# Mutating a nanobody against a CoA binding domain protein

The target is a CoA binding domain protein from Bacillota: MTIQQALDQKVWAVIGATDKTEKFGYKIYKCLKDHGYEVYPVNPNVAEVDGDKCYSSLSALPVVPAVVDFVVPESAGLAALDECKELGISTVWLQPGADKPSVVEKAHALNLHVIQDCVLVQLP

The starting nanobody is: QVQLVETGGGLVQPGGSLRLSCTASGFINEDDRNYWVRQAPGKGLEWLSGINYDGNVISYARSVKGRFTISRDNAKNTLYLQMNSLQPDDTAVYFCVKLEIYDDFESYSIYWGQGTQVTVSS

Predicted structure:
């Protein structure tokens, strides 16, 4: 899966989305939303992001996303990869800072398609 | 504050080559990402290429893959874009971009240079 092929997918989830407008996770979620993606925020500690319901986990989503965007530390990322595999989600987008070597290695070991880039620069 | 300065733009004939440089001053961390982005006359911004701090994660837009090469010299805090086989539709202002992530996503910054003009014309 190329960067452009992932950006052509309509349904996304952002793990690590947050209601704190200064943080990277908010900006990532907002960027995708403003560019017309069907994007779902996922964060167990947050009820809403930009006025939209935030979900506690990927399994709680009302749909299966085509791409899961990771804006979380290493340990949360490693756990979320298992959830992606269980749910049949095949493409993960690792934002800068979320693409620690252990996370990338595990994603490949699970035969997931891995993208290491930033949507804020891809969708200016 | 981080400041980015692009150099190396200019006028070149079709089929020619140019090498752009972008020198950063200020704070550098291992979670940074650097990018080249261009804006052609009357067009929106077009992402071209990206590279991580270690230089082992590199990406290219389909429009430039095989013709452009991104690289970096961390000792000089300098990002490069080698542009080969240039054509008139590569005419644009070229910007370097630096993304820095701090404190496990507690904060981030995106810095843009002022841009350097590349003109491909016979």
């Amino acid at each position: 899966m190329t960067i452009q092929q992932a950006l052509d997918q309509k349904v996304w989830a952002v793990i690590g989305a947050t209601d704190k407008t200064e943080k990277f996770g908010y900006k990532i979620y907002k960027c995708l939303k403003d560019h017309g993606y069907e994007v779902y925020p996922v964060n167990p500690n947050v009820a809403e992001v930009d006025g939209d319901k935030c979900y506690s986990s990927l399994s709680a989503l009302p749909v299966v996303p085509a791409v899961v965007d990771f804006v979380v530390p290493e340990s949360a990322g490693l756990a979320a990869l298992d959830e992606c595999k269980e749910l049949g989600i095949s493409t993960v987008w690792l934002q800068p800072g979320a693409d620690k070597p252990s996370v990338v290695e595990k994603a490949h070991a699970l035969n997931l398609h891995v993208i290491q880039d930033c949507v804020l620069v891809q969708l200016p | 504050q981080v400041q980015l300065v692009e150099t190396g733009g200019g006028l070149v004939q079709p089929g020619g080559s140019l090498r752009l440089s972008c020198t950063a001053s200020g704070f550098i961390n291992e979670d940074d990402r650097n990018y080249w982005v261009r804006q052609a006359p009357g067009k929106g911004l077009e992402w071209l290429s990206g590279i991580n701090y270690d230089g082992n994660v590199i990406s290219y837009a389909r429009s430039v893959k095989g013709r452009f090469t991104i690289s970096r010299d961390n000792a000089k805090n300098t990002l490069y874009l080698q542009m080969n086989s240039l054509q008139p539709d590569d005419t644009a202002v070229y910007f370097c971009v630096k993304l820095e992530i701090y404190d496990d996503f507690e904060s981030y910054s995106i810095y843009w240079g002022q841009g350097t003009q590349v003109t491909v014309s016979s």

The target site combines nonpolar residues (Phe24, Pro73, Pro96, Leu120, Val121) with basic ones (Lys23, Lys27) and acidic ones (Asp99, Asp117). Numbering is sequential along each chain, with no antibody scheme, and every mutation is in the nanobody. All structures and binding effects here are computed, not measured.

## S59N and Y108V

Ser59 in CDR2 hydrogen-bonds to target Asp117, and Tyr108 in CDR3 lies against target Lys23, Phe24, Lys27 and Leu120. Do S59N and Y108V compromise binding?

No, they strengthen predicted binding, and this variant becomes the running best. Asn59 keeps the bond, adds another to the backbone of target Gln116 and touches Ile3. Val108 contacts target Phe24 and bonds to Lys27 through its own backbone. Either mutation could explain the gain.

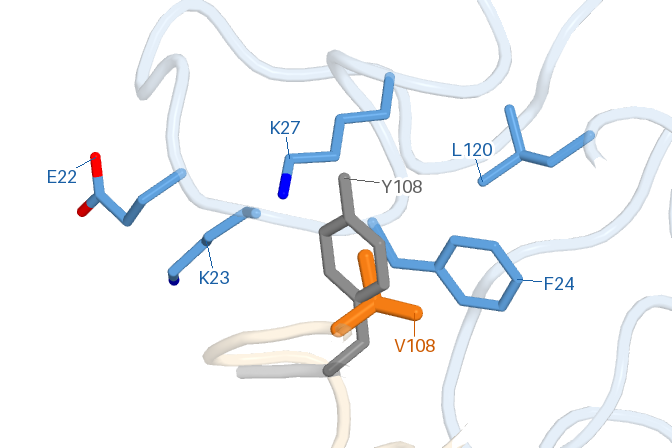
Y108V near target Phe24 and Lys27, with the old side chain gray, the new one orange and target residues blue. The close-ups each come from a single predicted structure, whose polar contacts are dashed; a bond that most other predictions lack is treated as absent in the text.

## R33F and V108F

Arg33 in CDR1 touches target Pro96 and forms a salt bridge with Asp99, while Val108 meets target Phe24 and Lys27. Would R33F with V108F help or hurt?

They hurt badly in the prediction. Both rings find contacts, but these probably cannot replace the lost salt bridge and backbone bond.

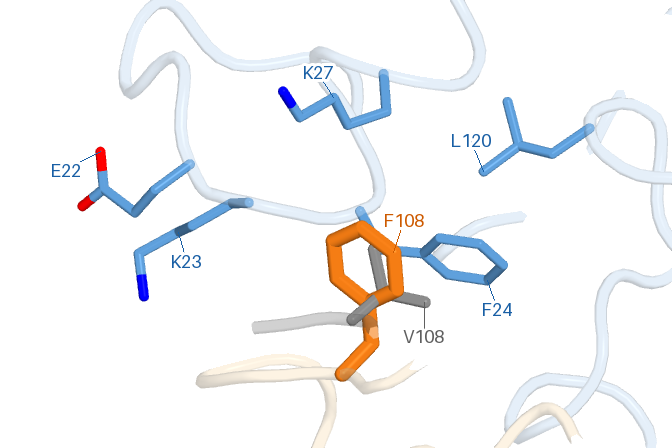
V108F beside target Lys23, Phe24, Lys27 and Leu120.

## R33I and D104Y

Arg33 pairs with target Asp99, and Asp104 grazes target Pro73. Do R33I and D104Y make a better, worse or equivalent binder?

A far worse one is predicted. Tyr104 settles against target Pro73, but Ile33 cannot form the salt bridge and Asn59 loses its bond to target Asp117. The polar losses likely dominate.

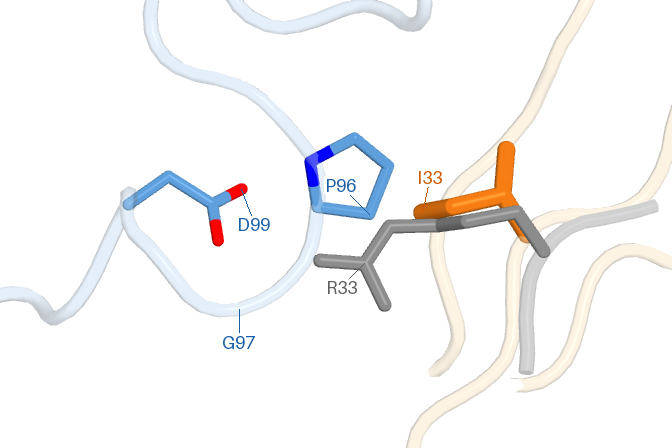
R33I near target Pro96 and Asp99.

## R33G, E100A, F105G and V108F

Phe105 nestles among target Phe24, Val71, Val72, Pro73, Gly97 and Ala98. Arg33 and Val108 hold target Asp99 and Lys27 respectively, while Glu100 has no stable partner. Do R33G, E100A, F105G and V108F compromise binding?

Yes, modelled binding weakens. Phe108 makes contacts, but Ala100 and both glycines do not. Stripping away two large interface side chains is a plausible cause.

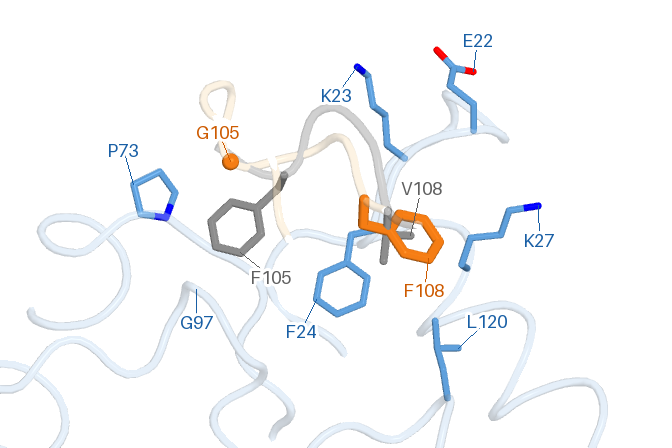
F105G and V108F with target Phe24, Lys27 and Pro73.

## N59S and F105L

Asn59 bonds to target Gln116 and Asp117, and Phe105 covers the patch around target Val72. Would N59S with F105L help or hurt?

Neither, really: the prediction is about level, and the running best stays. Ser59 keeps only the bond to target Asp117. Leu105 reaches most of the same patch, suggesting that a ring is not essential.

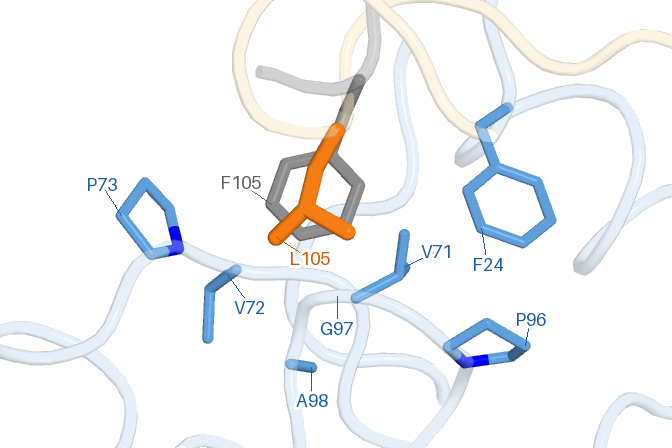
F105L among target Phe24, Val72 and Pro73.

## Y35R

Tyr35 in CDR1 rests on target Val121. Is the Y35R variant better, worse or equivalent?

It is predicted to be far worse, with no reliable bound arrangement. A long, charged side chain probably suits this nonpolar contact poorly.

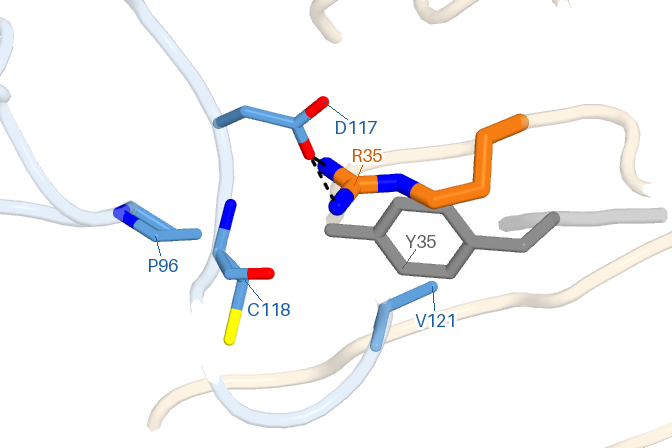
Y35R near target Asp117 and Val121.

## L99W, I101H, F105E and V108M

Leu99 touches target Pro96 and Cys118, while Ile101, Phe105 and Val108 all meet target Phe24. Do L99W, I101H, F105E and V108M compromise binding?

Yes, severely in the model, which cannot place the nanobody with confidence. Added bulk and charge may disrupt the hydrophobic face of CDR3.

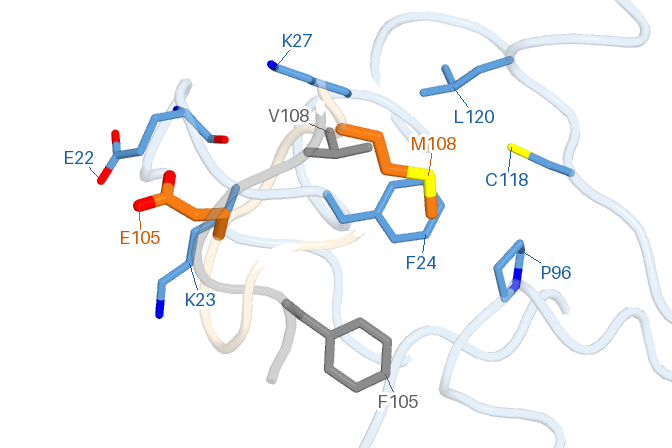
F105E and V108M near target Phe24 and Lys27, with the variant laid onto the earlier design's pose.

## R33W, Y35W, E106K and S107Y

Arg33 and Glu106 form salt bridges with target Asp99 and Lys23. Tyr35 touches target Val121, and Ser107 brushes target Glu22. Would R33W, Y35W, E106K and S107Y help or hurt?

They are expected to hurt greatly. Both tryptophans reach target Pro96, but Tyr107 finds no steady partner. Losing both salt bridges, with Lys106 now near a like charge, is the likely cost.

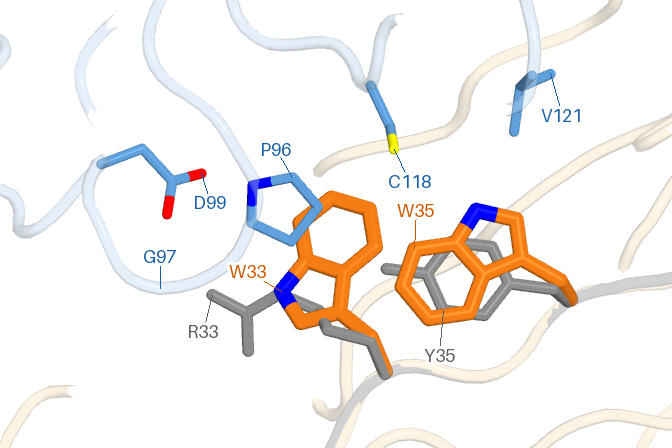
Y35W and R33W near target Pro96, Asp99 and Val121, with the old binder laid onto the new pose.

## R33Y and N59Q

Arg33 pairs with target Asp99, and Asn59 bonds to target Gln116 and Asp117. Do R33Y and N59Q leave the binder better, worse or equivalent?

Worse, by prediction. Tyr33 offers target Asp99 a hydrogen bond without the charge, and Gln59 touches only target Ile3. Both losses may contribute.

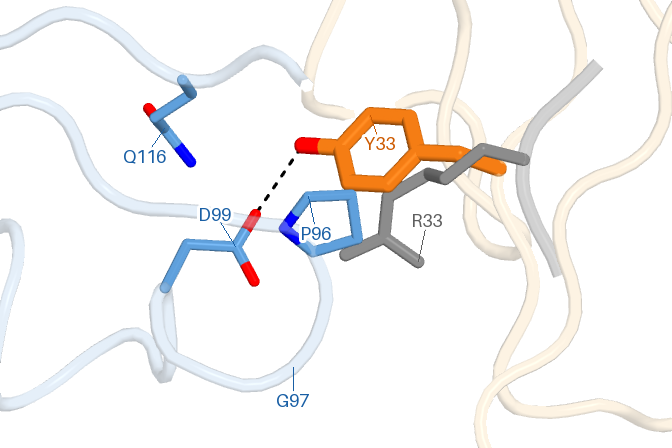
R33Y beside target Pro96 and Asp99.

## Y35R and N59V

Tyr35 meets target Val121, while Asn59 makes two hydrogen bonds to the target. Do Y35R and N59V compromise binding?

Yes, predicted binding falls sharply, and no dependable pose emerges. Y35R does this alone, so the effect of valine cannot be read.

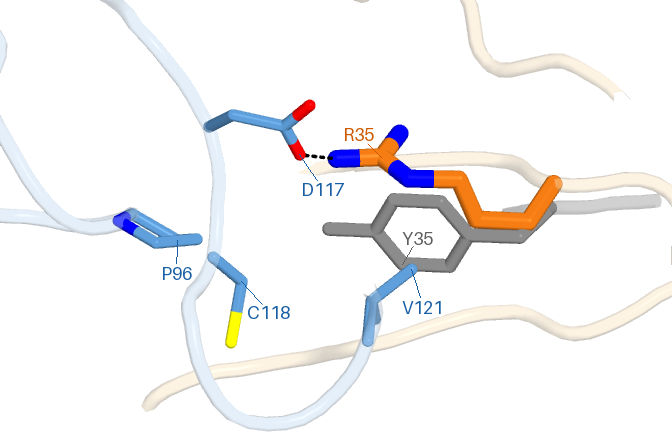
Y35R with target Pro96, Cys118 and Val121.

## Y35N

The only steady partner of Tyr35 is target Val121. Would Y35N help or hurt?

It helps in the prediction and joins the running best. Asn35 keeps that contact, and framework Trp47 now reaches target Val121 too. The smaller side chain may let the surfaces fit more closely.

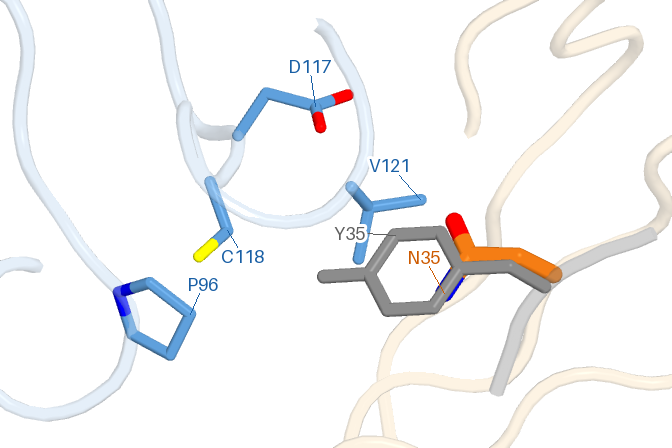
Y35N near target Cys118 and Val121.

## D104G and V108F

Asp104 skims target Pro73, and Val108 contacts target Phe24 and Lys27. Is a variant with D104G and V108F better, worse or equivalent?

Far worse, as modelled. Gly104 has no steady partner and Phe108 adds target Leu120, so the contacts do not explain the drop.

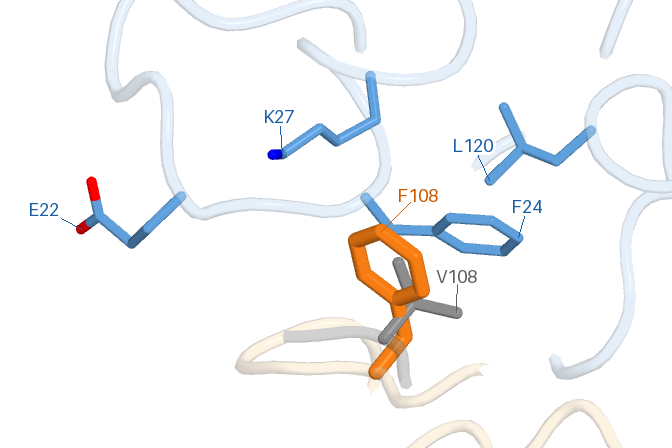
V108F against target Phe24, Lys27 and Leu120.

## R33Y, L99H, F105N and E106K

Arg33 and Glu106 pair with target Asp99 and Lys23, while Leu99 and Phe105 cover target Pro96 and Phe24. Do R33Y, L99H, F105N and E106K compromise binding?

Yes, the computed loss is large and the pose uncertain. Giving up both charge pairs and two hydrophobic side chains probably removes too much.

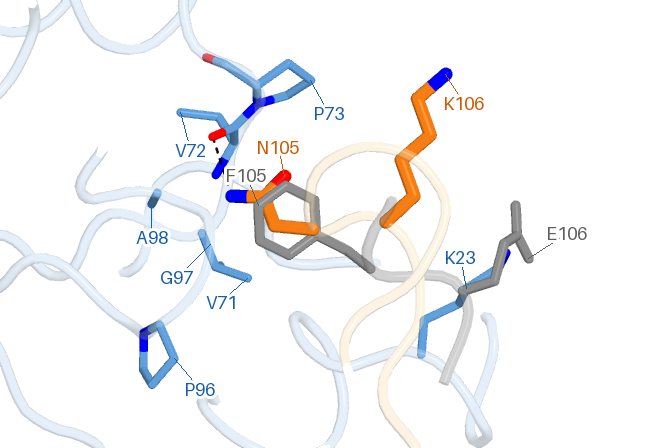
F105N and E106K near target Lys23, Val72 and Pro73.

## N35M

Asn35 sits against target Val121. Would N35M help or hurt?

It hurts predicted binding greatly, leaving no trustworthy pose. Methionine is uncharged yet fares like arginine, so a long, flexible shape may matter more here than charge.

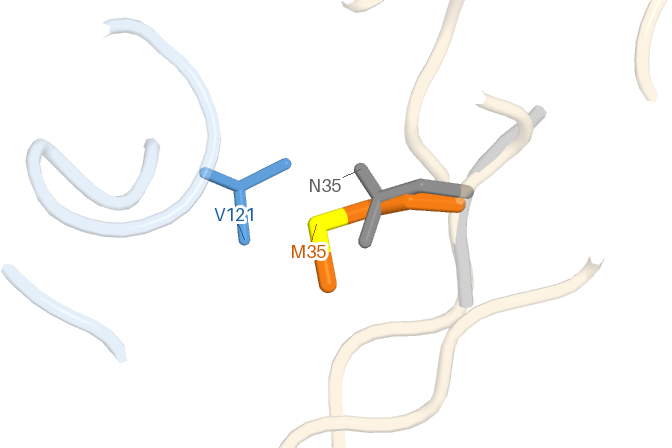
N35M beside target Val121.

## I110M

Ile110 in CDR3 leans on target Leu120. Does I110M give a better, worse or equivalent binder?

The prediction is about equivalent, so the mutation is not kept here. Met110 also reaches target Val121, but Leu99 loses target Pro96, perhaps offsetting the gain.

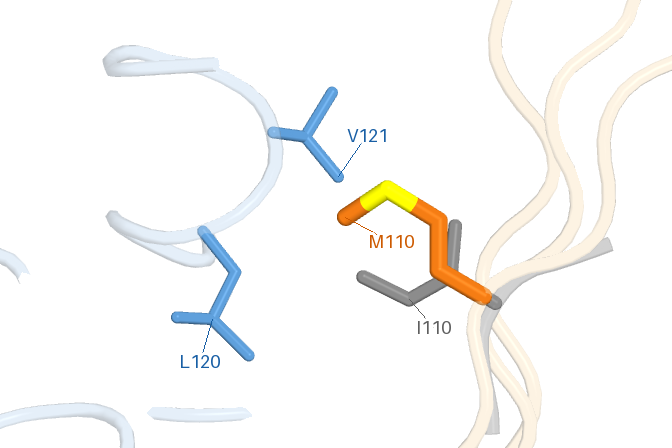
I110M with target Leu120 and Val121.

## R33H, N59S, I101V and F105L

Arg33 pairs with target Asp99, Asn59 bonds to target Gln116 and Asp117, and Ile101 and Phe105 touch target Phe24. Do R33H, N59S, I101V and F105L compromise binding?

Yes, weaker binding is predicted. Val101 and Leu105 preserve the packing, Ser59 keeps one bond, and His33 bonds to target Asp117. Since N59S with F105L is tolerated in an earlier variant, the missing salt bridge is a suspect, though unproven.

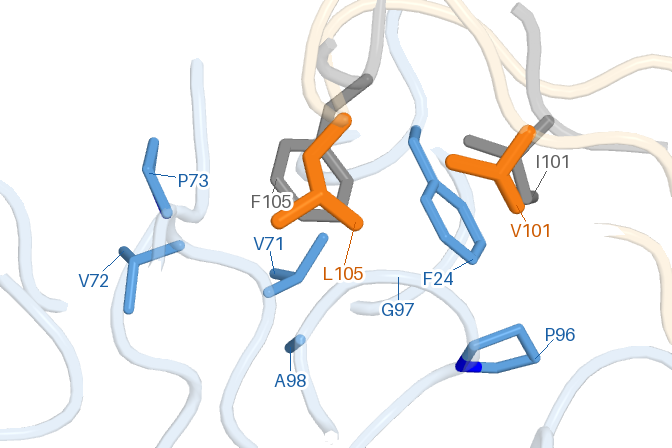
F105L and I101V around target Phe24, Pro73 and Pro96.

## D31N, D32E, I101V and I110M

Asp31 and Asp32 have no lasting target contact in the running best. Ile101 touches target Phe24 and Pro96, and Ile110 touches target Leu120. Would D31N, D32E, I101V and I110M help or hurt?

They help modelled binding, and all four enter the running best. Asn31 grazes target Pro96, Gly97 and Lys100, Glu32 stays unengaged, and Val101 keeps only target Phe24. Met110 spans target Leu120 and Val121, while binder Leu99 and Val108 also reach Leu120. Fuller packing there may explain the gain, though no single mutation can be credited.

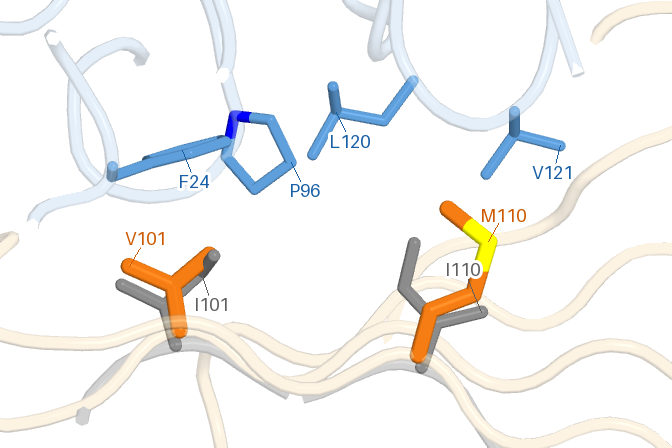
I101V and I110M with target Phe24, Pro96, Leu120 and Val121.

## N59W

Asn59 touches target Ile3 and bonds to Asp117 and the Gln116 backbone. Is the N59W variant better, worse or equivalent?

Far worse, the prediction says. Trp59 retains target Ile3 and Asp117 but loses the backbone bond, and Leu99 slips off target Leu120. The bulky ring may disturb the fit.

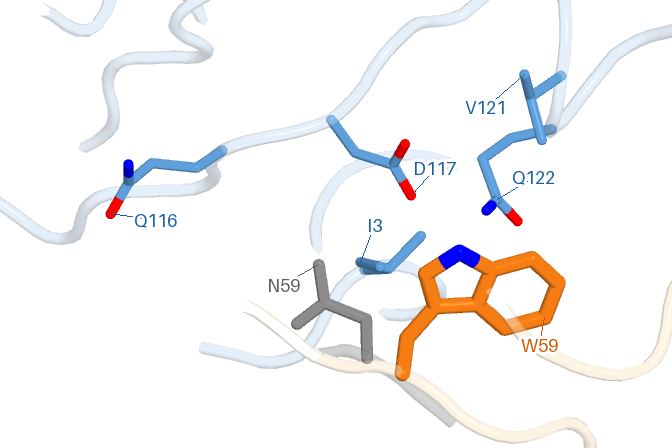
N59W near target Ile3, Gln116 and Asp117.

## What does this target want from a binder?

The best design overall carries D31N, D32E, Y35N, S59N, I101V, Y108V and I110M, and is predicted to bind far better than the start, with a confidently modelled interface: QVQLVETGGGLVQPGGSLRLSCTASGFINENERNNWVRQAPGKGLEWLSGINYDGNVINYARSVKGRFTISRDNAKNTLYLQMNSLQPDDTAVYFCVKLEVYDDFESVSMYWGQGTQVTVSS

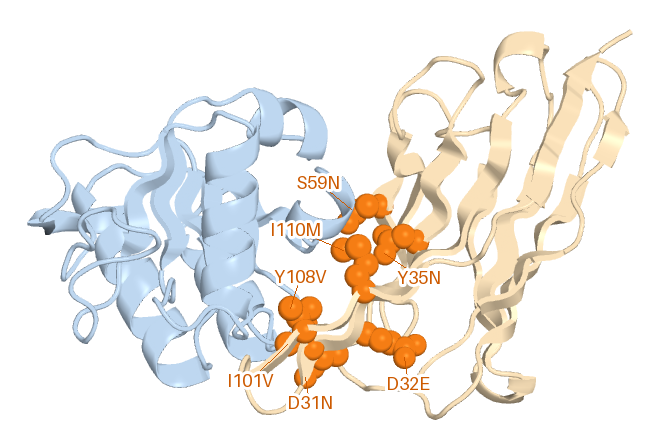
The final complex, with the target pale blue, the binder pale orange and side chains that differ from the start as orange spheres.

The predictions favor a hydrophobic CDR3 face. Phe105, or possibly leucine, covers the patch around target Phe24 and Pro73, while binder Leu99, Val101, Val108 and Met110 together cover target Phe24, Pro96, Leu120 and Val121. They also favor matched charges, with Arg33 opposite target Asp99 and Glu106 opposite target Lys23. Compact asparagines suit position 35, against target Val121, and position 59, bonding to target Gln116 and Asp117.

The clearest things to avoid are arginine or methionine at binder position 35 and tryptophan at 59. Replacing Arg33, reversing the charge at 106, putting glycine or a polar residue at 105, and putting phenylalanine at 108 also accompany weaker predicted binding, though always alongside other mutations.